Designing an antibody against a nucleotidyl transferase domain

A phenylalanine projects from a helix of the target, with a leucine beside it and charged residues nearby. The target is a polymerase nucleotidyl transferase domain-containing protein from candidate bacterial phyla, and the binder is an antibody Fv. All structures and binding outcomes here are computed, and none has been tested by experiment.

Target sequence: MIRVILTQLTKEKGIKIDDICDQNGISYLGLFGSVARGEENGESDIDLLVKFDEKSKIGLFELDKIQRELEMRFGRKVDLVTKMNKYIKPEVVADIRTLYEK

Starting binder: VH: EVQLLESGGGLVQPGGSLRLSCAASGFTFSSSSMSWVRQAPGKGLEWVSAIDAGDGRTYYADSVKGRFTISRDNSKNTLYLQMNSLRAEDTAVYYCARYLYPGTSTFDLWGRGTLVTVSS VL: QSVLTQPPSVSAAPGQKVTISCSGSSSTFGIFSVSWYQQLPGTAPKLLIYDNNKRASGIPDRFSGSKSGTSATLGITGLQTGDEADYYCGTLDINKKEYVFGGGTKLTVL

Numbering runs sequentially along each chain. Binder residues are marked heavy or light, and unmarked residues, such as that phenylalanine, F61, belong to the target. Each candidate is built on and compared with the template, the best design so far.

Problem: What's the verdict on heavy R57W, light S26E and light D51E?

Solution: Unfavourable, with weaker predicted binding. The tryptophan still lies against R68 but cannot keep arginine's salt bridge to D64. Light position 26 leaves K83, and light I31 leaves F52. Light E51 gains a salt bridge to K57, apparently too little compensation. The template stays.

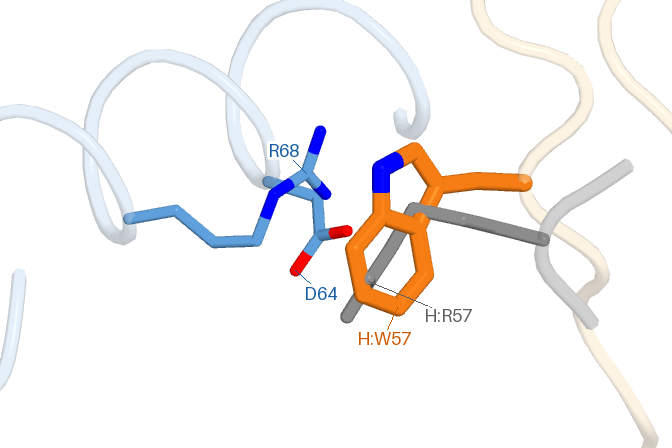
Heavy R57W beside D64 and R68, with the old side chain gray, the new one orange and target residues blue. The close-ups each come from a single predicted structure, whose polar contacts are dashed; a bond that most other predictions lack is treated as absent in the text.

Problem: If you tried heavy D52R, heavy G103D and light Y99A, what would you anticipate?

Solution: A predicted decline, so none is kept. Charge reversal at heavy 52 removes its salt bridge to K65, heavy 103 loses its backbone hydrogen bonds to G59 and E62, and light A99 no longer reaches L60. Heavy D55 also parts from R68. Any of these losses could contribute.

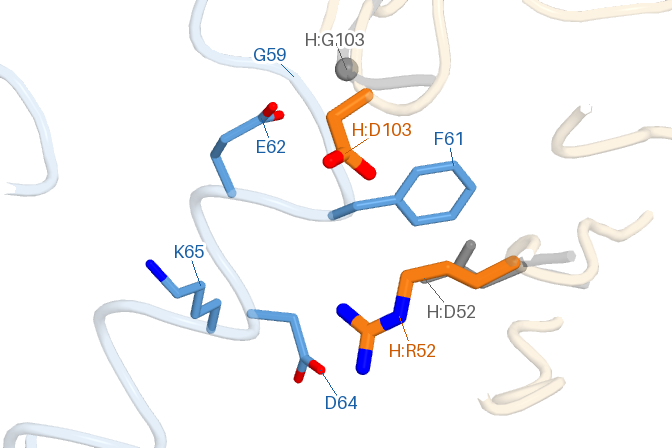
Heavy G103D and heavy D52R with target G59, F61, E62, D64 and K65.

Problem: So if I introduce heavy D52N and heavy G103N, does binding go down?

Solution: No, it is predicted to go up, and this becomes the template. Neutral heavy N52 stays against F61 without the K65 salt bridge. Heavy N103 rests on E62 in place of glycine's backbone hydrogen bonds, and heavy R57 loses its bridge to D64. An amide may suit the nonpolar F61 ring better than a charge does, but the contacts do not clearly explain the gain.

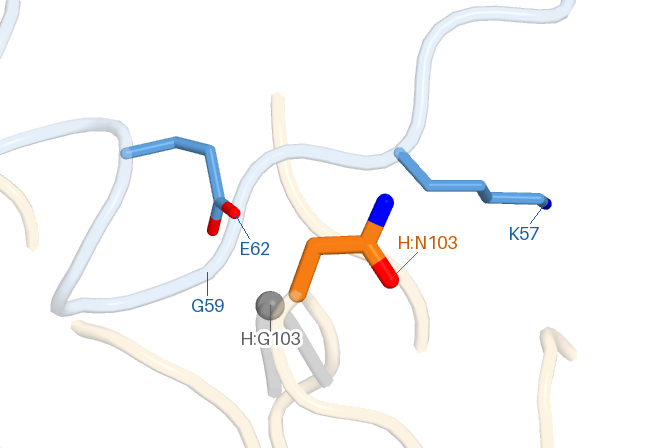
Heavy G103N with target K57, G59 and E62.

Problem: Is heavy Y59F with light Y99R a gain-of-affinity pair?

Solution: No, predicted affinity falls sharply, and no reliable binding pose emerges. In the template, heavy Y59 covers L60 and F61 and hydrogen-bonds to D64, while light Y99 touches L60 and bonds to its backbone. A charge beside that leucine is a plausible cost, though the substitutions are not separated. Both are dropped.

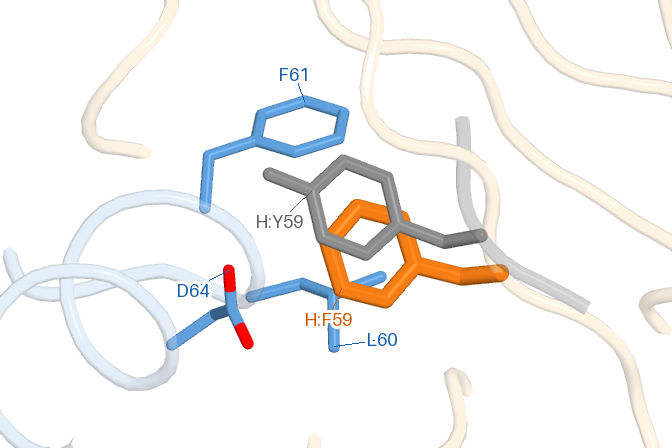
Heavy Y59F with target L60, F61 and D64.

Problem: How would heavy N52I, heavy N103Y and light S27V change the interaction?

Solution: They are predicted to weaken it greatly, so the template stands. The asparagines they replace sit against F61 and E62, and light S27 grazes T82. Branched or bulkier side chains may not fit there, but the modelled complex is too uncertain to tell.

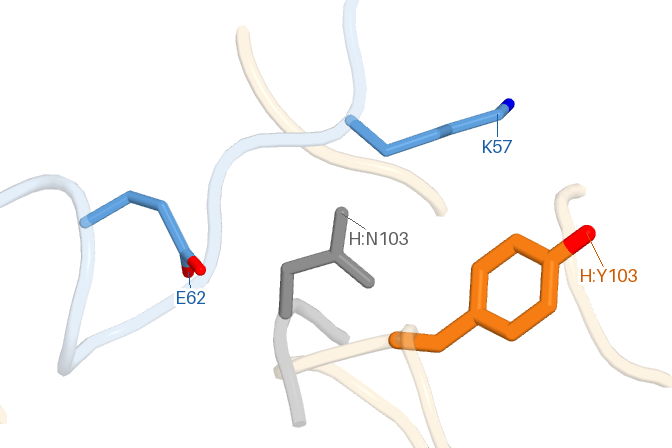
Heavy N103Y laid onto the template's pose, with target K57 and E62.

Problem: What's the verdict on heavy Y101S, light I31S and light S33K?

Solution: Favourable: predicted binding improves, and all three carry forward. Light K33 reaches the backbone of E54 with a hydrogen bond that the short serine does not make. Light S31 only brushes F52 and T82, where isoleucine packs, and heavy 101 has no stable contact in either form. The lysine's reach may help, but its effect is not isolated.

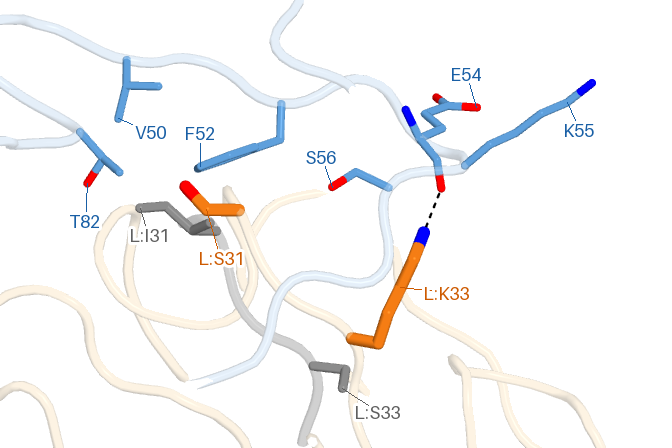
Light I31S and light S33K with target residues including F52, E54 and T82.

Problem: If you tried heavy S33L, heavy Y59M and light L92R, what would you expect?

Solution: A steep predicted decline, with no dependable pose, and the candidate is set aside. In the template, heavy S33 meets F61, heavy Y59 spans L60, F61 and D64, and light L92 lies on G59, L60 and L63. Added bulk, a lost ring and a new charge could each disturb this largely hydrophobic patch.

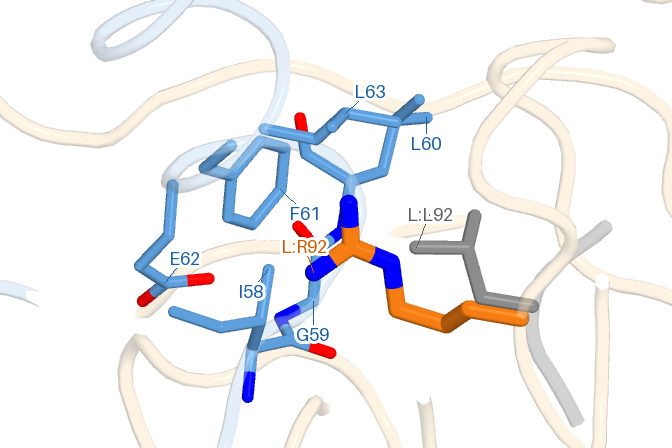
Light L92R laid onto the template's pose, with target I58 through L63.

Problem: If I introduce heavy N52F, heavy Y99V and light D51Y, does binding go down?

Solution: Yes, predicted binding drops a long way, and the template stays. The heavy substitutions reshape the wall around F61, while light D51Y removes the acid that pairs with K57 in the current template. Either could matter, but the binder cannot be placed well enough to read new contacts.

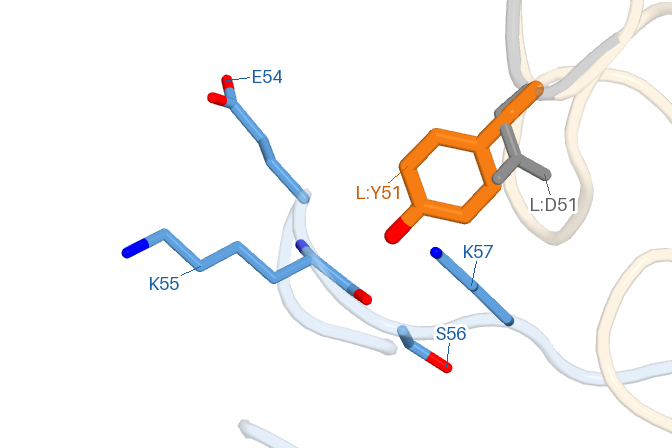
Light D51Y laid onto the template's pose, with target E54 through K57.

Problem: Do heavy I51P and heavy Y59R gain affinity?

Solution: No, they greatly reduce predicted affinity and are discarded. Heavy I51 only skims F61, but proline could distort the backbone there. Arginine replaces the ring that covers L60 and F61 and the hydroxyl that bonds to D64. With the pose unresolved, these explanations are tentative.

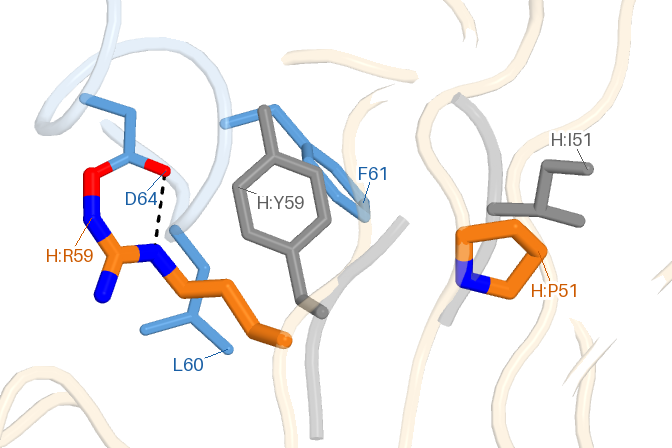
Heavy Y59R and heavy I51P with target L60, F61 and D64.

Problem: How would heavy T104S, heavy T106A and light F29I change the interaction?

Solution: They are predicted to strengthen it, giving a new template. Heavy 104 gives up its contact with F61 and hydrogen bond to E62, and the other substituted positions have no lasting target contact before or after. Elsewhere, light S26 gains a hydrogen bond to T82. Smaller side chains may let the loops settle differently, but direct contacts do not explain the gain.

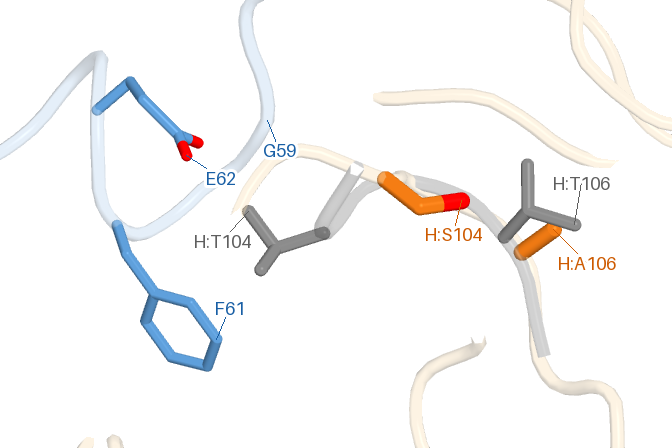
Heavy T104S and heavy T106A with target G59, F61 and E62.

Problem: What's the verdict on heavy Y59F, heavy Y99H and heavy S105T?

Solution: Neutral. Predicted binding is about the same, so the template stays. Heavy F59 keeps the ring's packing but loses the D64 hydrogen bond, heavy H99 still meets F61, and heavy 105 still grazes I58 and G59. New polar links, from heavy R57 to D64, light K97 to Q67 and light Y99 to the L60 backbone, may offset the loss.

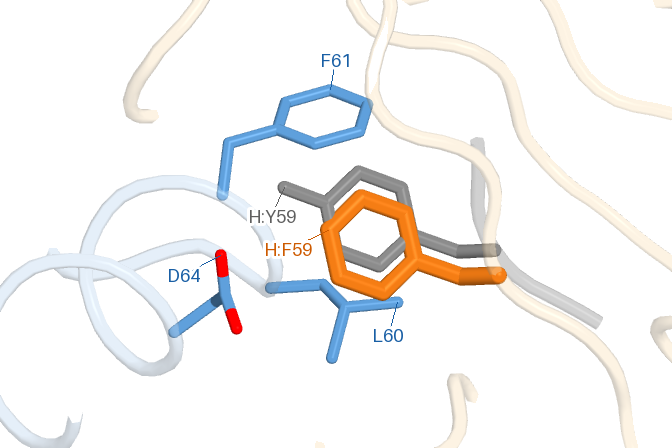
Heavy Y59F beside target L60, F61 and D64.

Problem: If you tried heavy D55G and light D51Y, what would you anticipate?

Solution: A large predicted decline, and neither is kept. Glycine abolishes the salt bridge from heavy 55 to R68. Light Y51 still touches K57 but cannot pair with its charge. This suggests that charge pairing matters, without showing which acid matters more.

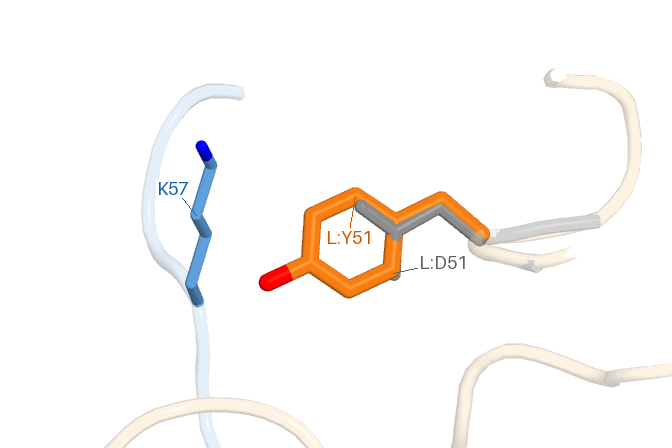
Light D51Y with target K57, the old binder laid onto the new pose.

Problem: So if I introduce heavy D55S, light D51S and light L92F, does binding go down?

Solution: Yes, it is predicted to drop sharply, and the template stands. The serines lose the bridges to R68 and K57, and light S26 loses a hydrogen bond to T82. Light F92 keeps leucine's contacts with G59, L60 and L63. Heavy R57 now pairs with D64 and light I94 reaches V81, without rescuing the candidate. The missing acids are again the likely cause.

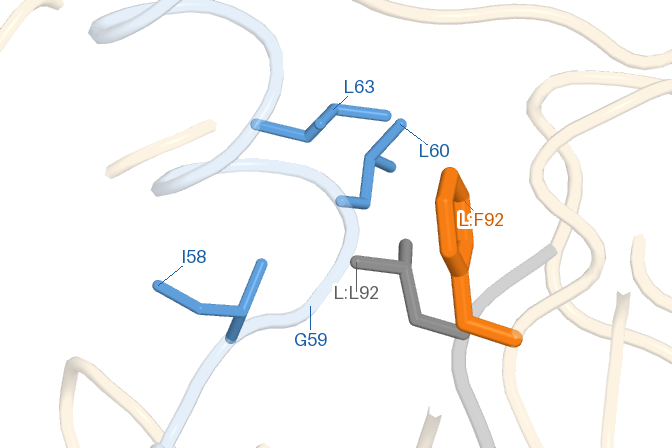
Light L92F with target I58, G59, L60 and L63.

Problem: Are heavy I51W, light S26L and light I94V a gain-of-affinity set?

Solution: No, they reduce predicted affinity and are left behind. The shorter light V94 keeps L63 and T82 but misses L80. Light L26 keeps its backbone bond to T82 and trades the hydroxyl's bond for contact with K83. Heavy 51 still only skims F61. The losses seem to outweigh new contacts between light S31 and T82.

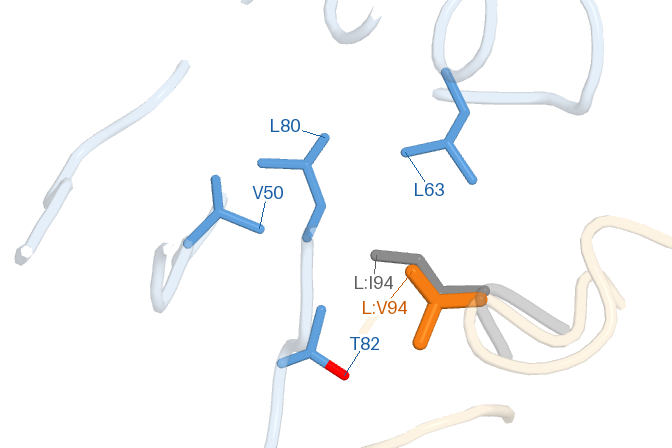
Light I94V with target V50, L63, L80 and T82.

Problem: How would light T28N and light K96R change the interaction?

Solution: They are expected to leave it essentially unchanged, so the template stays. Neither position engages the target steadily before or after, and each keeps its polar or charged character, which probably explains the result.

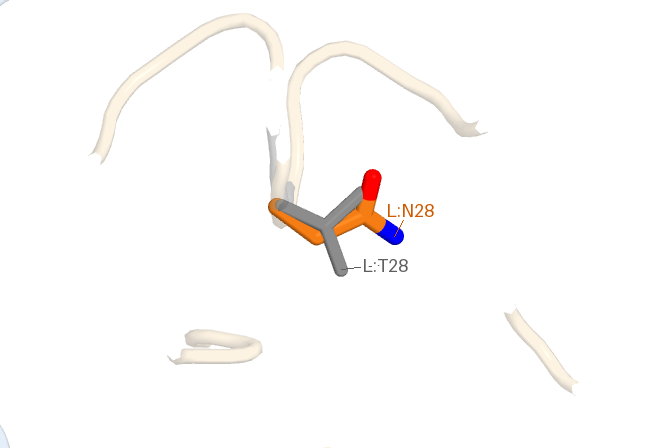
Light T28N, with no target residue close enough to draw.

Problem: What's the verdict on heavy Y99I, light K54E and light N95R?

Solution: Neutral, with about the same predicted binding, and the template is retained. Heavy I99 touches F61 as tyrosine does. Light E54 removes a positive charge near K57 without forming a salt bridge, and light 95 remains unengaged. Hydrogen bonds appear from heavy N103 to G59, light K97 to Q67 and light Y99 to L60, so the contacts leave the lack of gain unexplained.

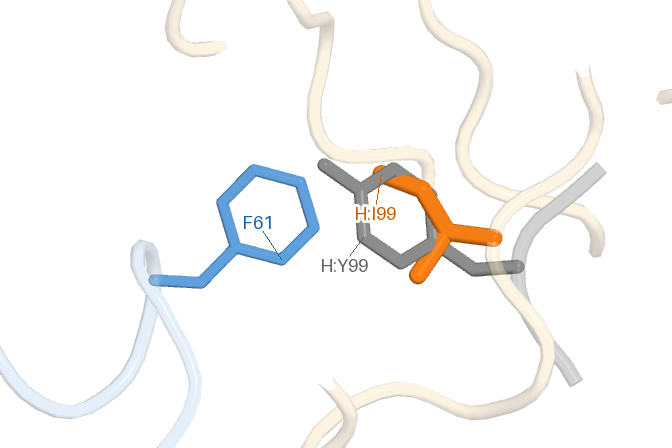
Heavy Y99I with target F61.

The best design carries heavy D52N, Y101S, G103N, T104S and T106A, together with light F29I, I31S and S33K. It is predicted to bind far better than the start, and its interface is modelled with confidence.

Final binder: VH: EVQLLESGGGLVQPGGSLRLSCAASGFTFSSSSMSWVRQAPGKGLEWVSAINAGDGRTYYADSVKGRFTISRDNSKNTLYLQMNSLRAEDTAVYYCARYLSPNSSAFDLWGRGTLVTVSS VL: QSVLTQPPSVSAAPGQKVTISCSGSSSTIGSFKVSWYQQLPGTAPKLLIYDNNKRASGIPDRFSGSKSGTSATLGITGLQTGDEADYYCGTLDINKKEYVFGGGTKLTVL

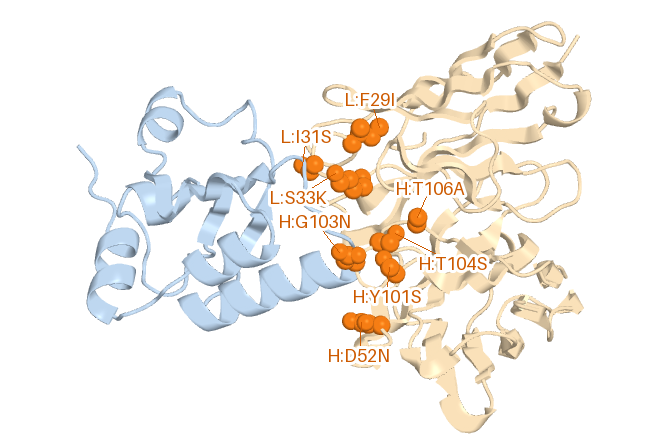
The whole final complex, with the target pale blue, the binder pale orange and side chains that differ from the start as orange spheres.

For this target, the predictions favour a close, uncharged fit around L60 and F61. Heavy W47, heavy Y59 and light L92 cover L60, while compact heavy S33, A50 and N52 join heavy Y59 and Y99 around F61. Heavy 59 appears to want an aromatic ring, whereas heavy 99 accepts histidine or isoleucine in the combinations tried. Light I94 supplies hydrophobic reach to L63 and L80.

Around that core, they favour acids at heavy 55 and light 51 facing R68 and K57, a serine at light 26 bonding to T82, and a lysine at light 33 reaching the E54 backbone. They disfavour removing those acids together, crowding heavy 52, and putting arginine at heavy 59, light 92 or light 99 beside the hydrophobic patch. Because the substitutions come in groups, each single-position preference remains an inference.